Our starting design is a 125-residue nanobody that sits against the helices and a neighbouring loop of its target, a SAM domain-containing protein from Mycenaceae. Every structure and binding outcome here is a computational prediction, and none comes from an assay.

The target: MSSQSAARSISIAGKTIPVPVLTVEKFCTEYALGEEIQKLLEDAKFQSAGALLEVAEGDLEKAGFKLGQIAELKRALREFLAPELAK

The starting binder: QVQLQESGGGLVQAGGSLRLSCAASGRTSSIKMYGWFRKAPGKEREFVAAINNFIDIAYYADSVKGRFAFSRDNAKNTVYLQMNSLKPEDTAVYYCVASKSAYTVDDESEGVDYWGQGTQVTVSS

Folding the sequences together gives this model.
Amino acid sequence: MSSQSAARSISIAGKTIPVPVLTVEKFCTEYALGEEIQKLLEDAKFQSAGALLEVAEGDLEKAGFKLGQIAELKRALREFLAPELAK
Amino acid sequence: QVQLQESGGGLVQAGGSLRLSCAASGRTSSIKMYGWFRKAPGKEREFVAAINNFIDIAYYADSVKGRFAFSRDNAKNTVYLQMNSLKPEDTAVYYCVASKSAYTVDDESEGVDYWGQGTQVTVSS
Repeated sequence: MSSQSAARSISIAGKTIPVPVLTVEKFCTEYALGEEIQKLLEDAKFQSAGALLEVAEGDLEKAGFKLGQIAELKRALREFLAPELAK
Repeated sequence: QVQLQESGGGLVQAGGSLRLSCAASGRTSSIKMYGWFRKAPGKEREFVAAINNFIDIAYYADSVKGRFAFSRDNAKNTVYLQMNSLKPEDTAVYYCVASKSAYTVDDESEGVDYWGQGTQVTVSS
């Protein structure tokens, strides 16, 4: 028996869509978010891209993200999930 | 603490279209997903569609995929279900739902925290 950490997933209508594990650093470099957004994510103690699905937009505003940075995060998350949604 | 009010239901001929609206009020800042379920006579309540409130990615039941389009407007307190190419099988009471979880809205309505009152859609042949 192997023990695995529970991966995040999206369950809709009985389908499970895995949320890939990706560190904040790799997420920011792979999706062109830049160093300022990476710093904000690290300062807010996000450890992975998937954790962003747990927060409300207002929480990001309170953490110091500006309107354009939030828009870029939304774009990056859509691109991050798109391959899994296509399968 | 969140109230959901549907509108836009009605009677339409097969092949026609309707747009349902759902207005959310109250403490909506905690909502991670909105969705639609429907209940037809003699059938169990079934999932229709869901949308993530942050990134606006929509998910659909196979039975409506390609015909229904789920969206949010810029106010973020109102969601819409555009229903095209309607069939008599789409006849049901449609419920707007909301979830504080980003990860589960499914066939058992697990993860649904708030339900609207429902709006009747009737598709005649």

I number residues sequentially along each chain, without an antibody scheme. In the binder's CDR2, Phe54 lies against the target's Glu57, Leu60, Lys74 and Leu77, while Ile55, Ile57 and Tyr59 meet largely hydrophobic surface. Lys32 of CDR1 reaches target Glu54 and Val55, and framework Phe47 covers target Ile12 and Ala13. From CDR3, Ala102 and Tyr103 both touch target Leu53. Each trial makes one swap in the best binder so far, which I call the parent sequence.

We begin with arginine in place of Phe54. The way I read the prediction, this is a loss for binding. The ring lay among target leucines, and the variant cannot be placed reliably. My inference is that a charge suits that patch poorly, despite target Glu57 nearby.

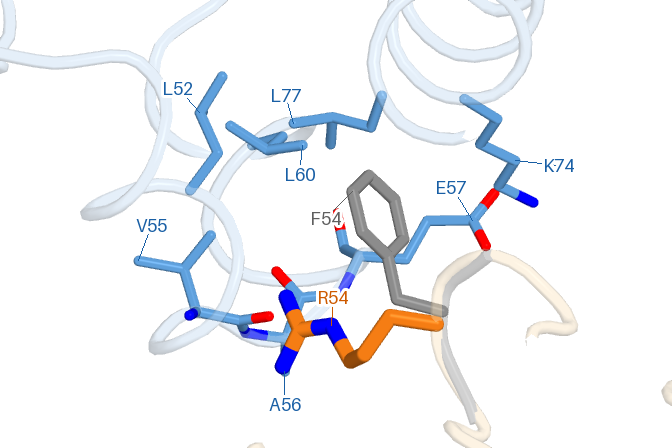
Arginine (orange) in place of Phe54 (gray), laid onto the earlier pose, with target Glu57, Leu60, Lys74 and Leu77 in blue. Here and below, any dashes link polar atoms that lie close in one sampled model; the text counts only contacts that most of the models share.

Next we evaluate histidine in place of Tyr103, which neither helps nor hurts predicted binding. Tyrosine touched target Ser9, Ile10, Leu53 and Glu54. Histidine keeps only Glu54 but hydrogen-bonds to it, perhaps offsetting the lost packing.

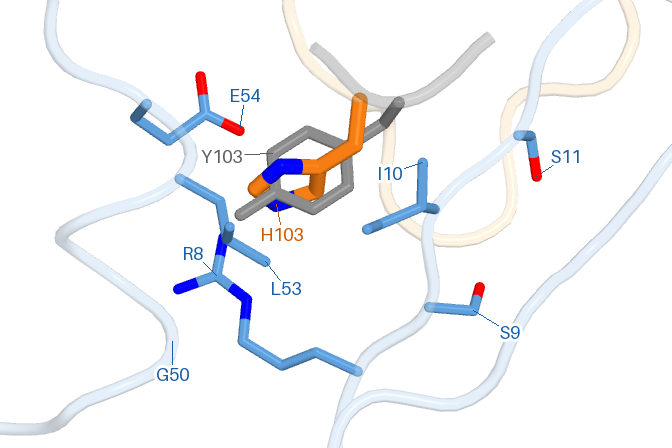
Histidine in place of Tyr103, with target Ser9, Ile10, Leu53 and Glu54.

The computed verdict on arginine in place of Asp106, in CDR3, is steady binding. Aspartate only grazed target Ser11 and Gly14, and arginine finds no lasting partner, so the reversed charge probably has little to act on.

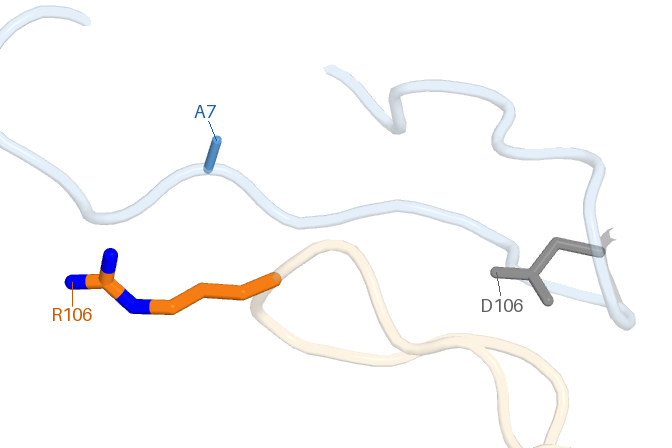
Arginine in place of Asp106, with the old binder laid onto the new pose, and target Ala7.

For glutamate in place of Phe54, the predicted outcome is a loss of affinity. Again no dependable pose emerges. Charges of both signs have now done worse, which suggests that the trouble is losing a hydrophobic partner for target Leu60 and Leu77.

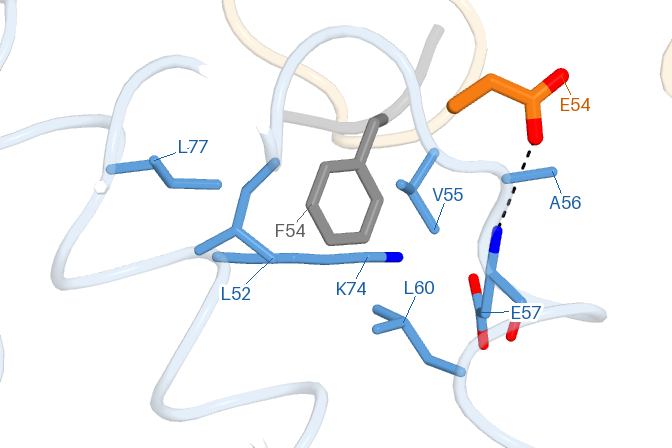
Glutamate in place of Phe54, with target Glu57, Leu60, Lys74 and Leu77.

The model suggests that threonine in place of Val105, in CDR3, leaves affinity about where it was. Valine only brushed target Ser11, and threonine is similar in shape, though the variant's pose is too uncertain to say what its hydroxyl does.

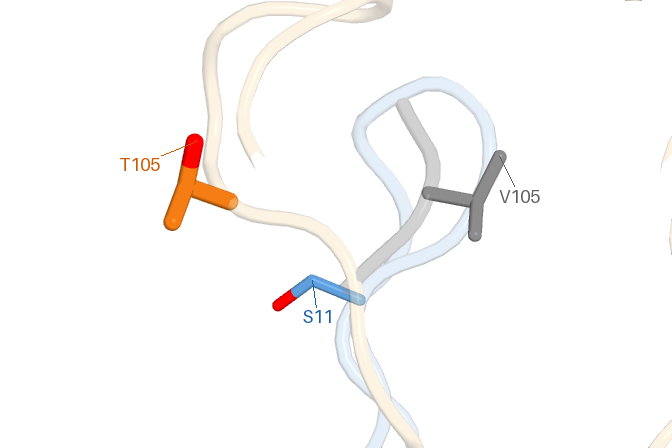
Threonine in place of Val105, laid onto the earlier pose, with target Ser11.

As I see it, valine in place of Ala102 is a non-event for predicted binding. Both side chains rest on target Leu53, and in this parent sequence the extra methyl groups find no new partner.

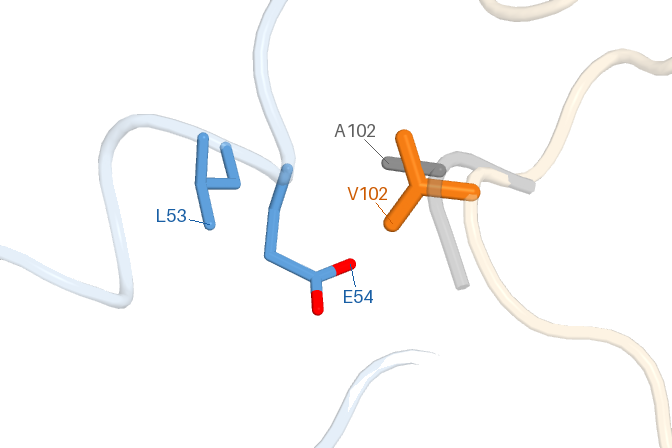
Valine in place of Ala102, with target Leu53 and Glu54.

We then evaluate glycine in place of Tyr59, which neither strengthens nor weakens modelled binding. The ring covered target Ile10, Ile12, Ile17 and Leu85, whereas glycine just skims Ala13. New contacts may compensate, as binder Phe47 reaches target Gly14 and binder Ile57 reaches target Ile12.

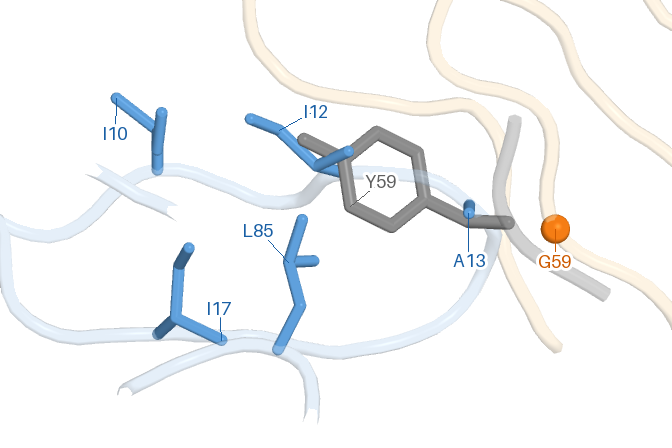
Glycine in place of Tyr59, with target Ile10, Ile12, Ala13, Ile17 and Leu85.

The verdict on methionine in place of Ile55 is worse predicted binding. Isoleucine leaned on target Leu77, with a backbone hydrogen bond to target Arg78. Methionine is also hydrophobic, so its longer, more flexible shape may be the problem, but without a trustworthy pose that is a guess.

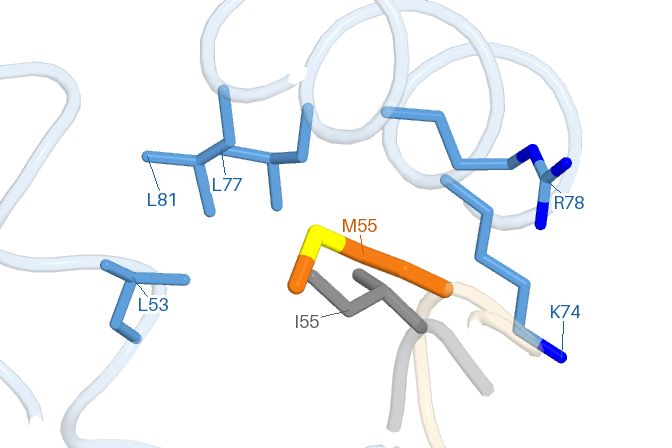
Methionine in place of Ile55, with target Leu77, Arg78 and Leu81.

For glutamine in place of Tyr103, the prediction is no real change in affinity. The ring that touched the target's loop and its Leu53 and Glu54 is gone, and the new pose is uncertain, so contacts cannot explain the tolerance.

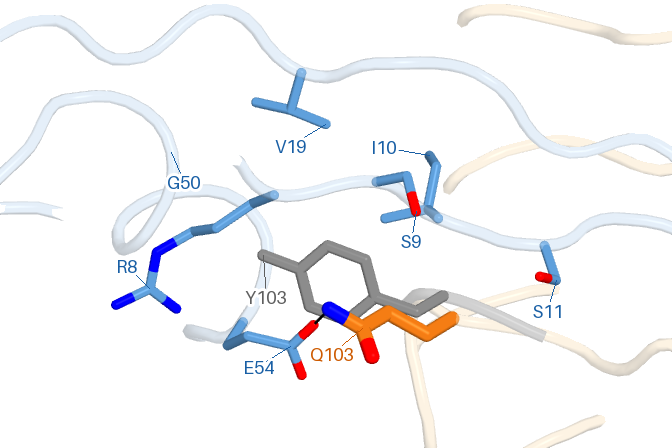
Glutamine in place of Tyr103, with target Ser9, Ile10 and Glu54.

According to the model, glutamate in place of Ser29, in CDR1, leaves affinity much as before. Either residue makes only glancing contact with target Ala56, as suits a position on the rim. Our parent sequence is still the starting design.

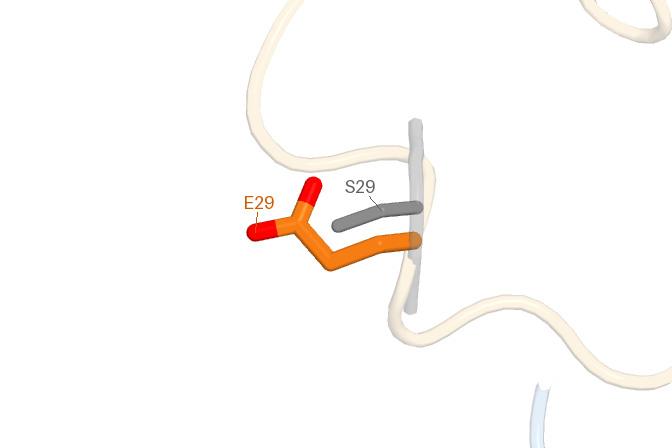
Glutamate in place of Ser29, with no target residue close enough to draw.

To my eye, isoleucine in place of Asn52, in CDR2, is a large gain for predicted binding. Asparagine had no stable contact, while isoleucine settles against target Ile10. Other binder residues gain too: Phe47 reaches target Lys15, Phe54 reaches target Val55, and Ile55 now packs against target Arg78. I infer that trading a polar amide for a branched hydrocarbon suits this greasy spot and helps seat the surrounding surface. This variant becomes the parent sequence.

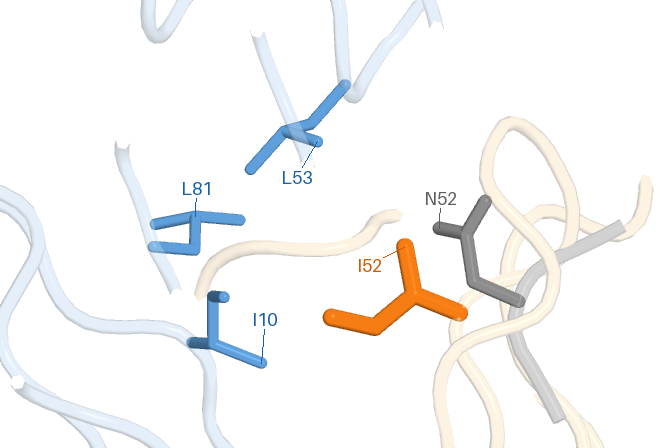
Isoleucine in place of Asn52, with target Ile10, Leu53 and Leu81.

Now we evaluate aspartate in place of Ser109, in CDR3, which neither helps nor hurts computed binding. Neither residue holds a contact with the target, so the added charge seems to go unnoticed.

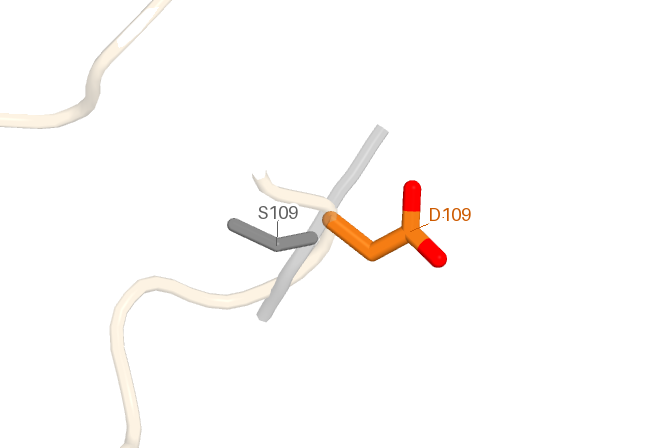
Aspartate in place of Ser109, with no target residue near enough to show.

The verdict on methionine in place of Ile55, this time alongside Ile52, is far worse predicted binding. The backbone hydrogen bond to target Arg78 survives, as does contact with Leu77, but packing shifts from target Lys74 and Arg78 to Leu53 and Leu81. Meanwhile binder Phe54 loses target Val55, binder Ala102 loses target Leu53, and binder Ser101 loses its hydrogen bond to target Glu54. The longer chain seems to unsettle both CDR2 and CDR3.

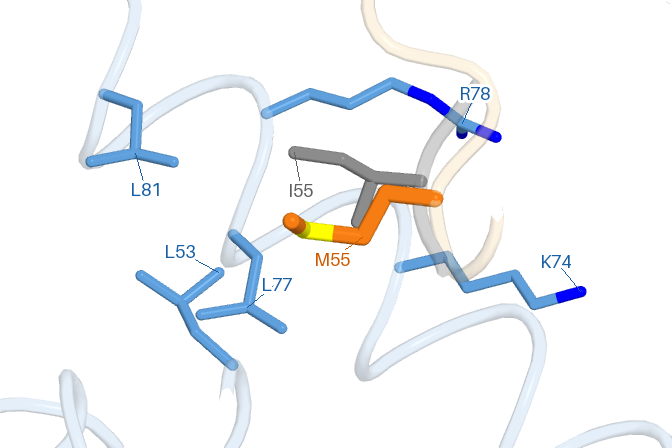
Methionine in place of Ile55, with target Leu53, Lys74, Leu77, Arg78 and Leu81.

For isoleucine in place of Met33, in CDR1, the predicted outcome is a loss of affinity. Methionine spanned target Ile10 and Ile12, but isoleucine touches only Ile12, and binder Phe54 slips off target Val55. Here methionine's reach appears useful.

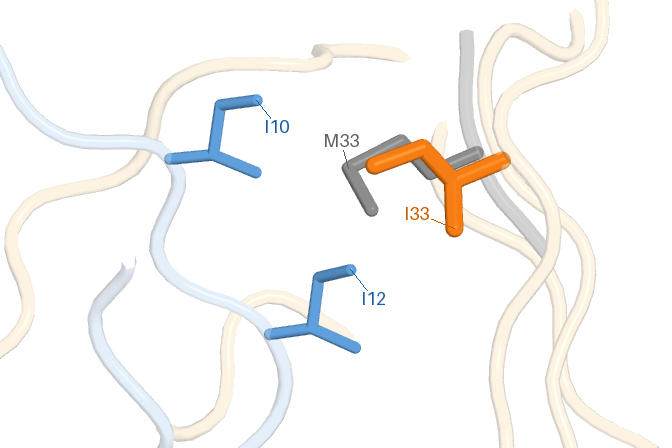
Isoleucine in place of Met33, with target Ile10 and Ile12.

The model suggests that asparagine in place of Ser99, in CDR3, leaves affinity essentially unchanged. One small polar residue replaces another, and neither consistently touches the target.

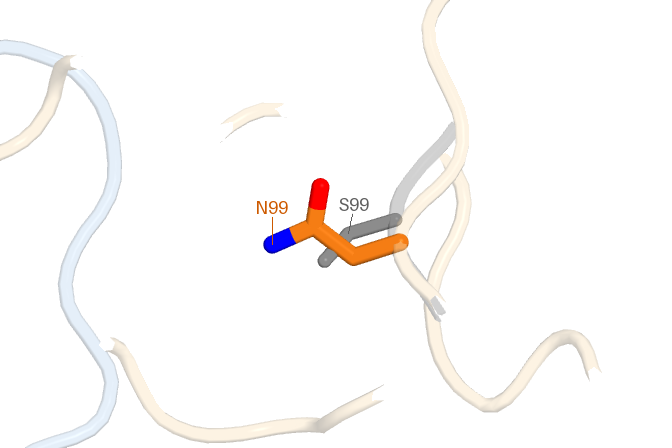
Asparagine in place of Ser99, with no target residue close enough to appear.

The way I see it, leucine in place of Phe54 makes little difference to predicted binding. The ring touched target Leu52, Val55, Glu57, Leu60, Lys74 and Leu77, and leucine retains only Glu57. A new hydrogen bond from binder Lys65 to the backbone of target Lys87 may compensate. Staying hydrophobic may matter more than staying aromatic, although the charged swaps were made in a different parent sequence.

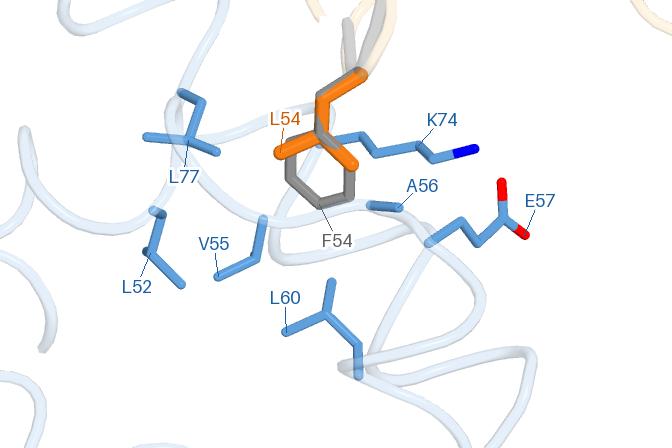
Leucine in place of Phe54, with target Val55, Glu57, Leu60, Lys74 and Leu77.

We next evaluate glycine in place of Ala102, which badly hurts predicted binding. The backbone pairing with target Ser11 remains, but the packing against target Leu53 and the backbone hydrogen bond to target Glu54 disappear. Binder Phe54, Ser101 and Tyr103 also lose contacts, though binder Val105 gains one with target Arg8. Removing the methyl group probably both takes away an anchor and loosens the loop.

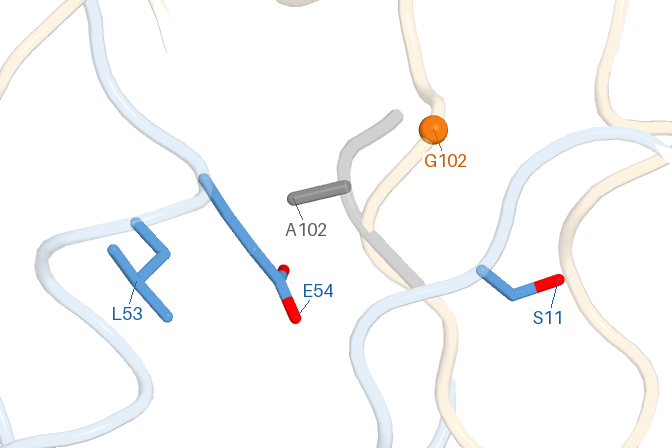
Glycine in place of Ala102, with target Ser11, Leu53 and Glu54.

The verdict on valine in place of Ala102, now alongside Ile52, is greatly improved predicted binding. Valine keeps alanine's contacts, adding packing against target Glu54 and another backbone hydrogen bond to target Ser11. Binder Phe47 gains target Ala13 and Gly14, and binder Ala50 meets target Ile12. In exchange, binder Phe47 and Tyr59 release target Lys15, and binder Lys32 leaves target Val55. This same swap was neutral with Asn52, so its benefit depends on the earlier change, perhaps because Ile52 seats the binder where valine's bulk can be used. We carry it into the parent sequence.

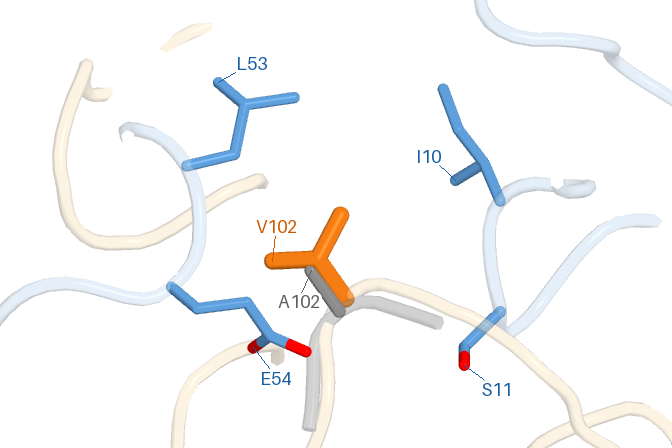
Valine in place of Ala102, with target Ile10, Ser11, Leu53 and Glu54.

For leucine in place of Tyr103, the predicted outcome is about the same affinity. Leucine still touches target Arg8, Val19 and Gly50. It gives up the hydrogen bond to the Gly50 backbone, and trades packing on target Glu54 for a backbone hydrogen bond to it. Binder Val105 gains target Arg8, while binder Ser101 loses its bond to target Glu54. These exchanges seem to cancel, and Tyr103 stays.

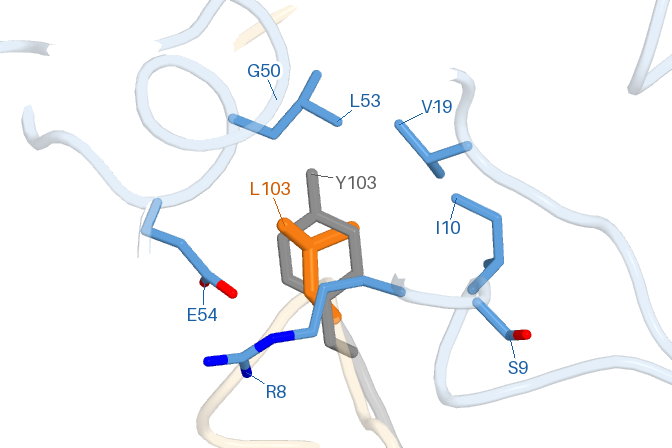
Leucine in place of Tyr103, with target Arg8, Val19, Gly50 and Glu54.

The best design overall therefore has isoleucine in place of Asn52 and valine in place of Ala102. It is predicted to bind far better than the start, with a confidently modelled interface.

The final binder: QVQLQESGGGLVQAGGSLRLSCAASGRTSSIKMYGWFRKAPGKEREFVAAIINFIDIAYYADSVKGRFAFSRDNAKNTVYLQMNSLKPEDTAVYYCVASKSVYTVDDESEGVDYWGQGTQVTVSS

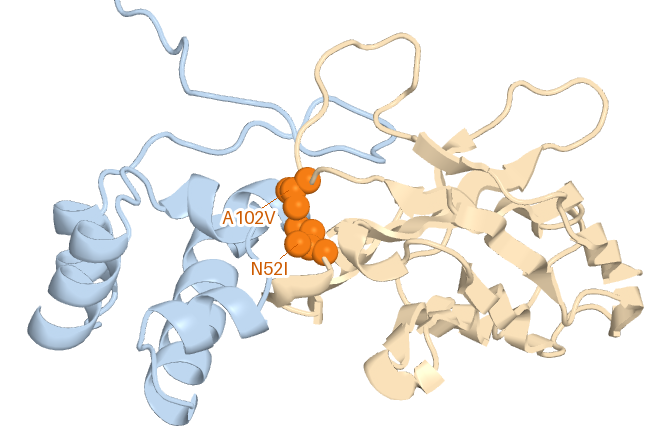
The final complex, with the target pale blue, the binder pale orange, and binder Ile52 and Val102 as orange spheres.

So what does this target want? The predictions favor branched hydrophobic residues at binder positions 52 and 102 together. Val102 rests on target Leu53 and Glu54, while Ile52 shows no steady contact in the final complex and may act indirectly. The backbones of binder Val102, Thr104 and Glu110 pair with the target's loop at Ser11, Ser9 and Ile12.

They also favor the reach of binder Met33 across target Ile10 and Ile12, a hydrophobic residue at binder position 54, and the compact Ile55 against target Lys74, Leu77 and Arg78. Binder positions 59 and 103 touch the target but tolerate the swaps tried, and changing charge at the rim brings no predicted gain. The things to avoid in the binder are a charge at 54, methionine at 55, isoleucine at 33 and glycine at 102.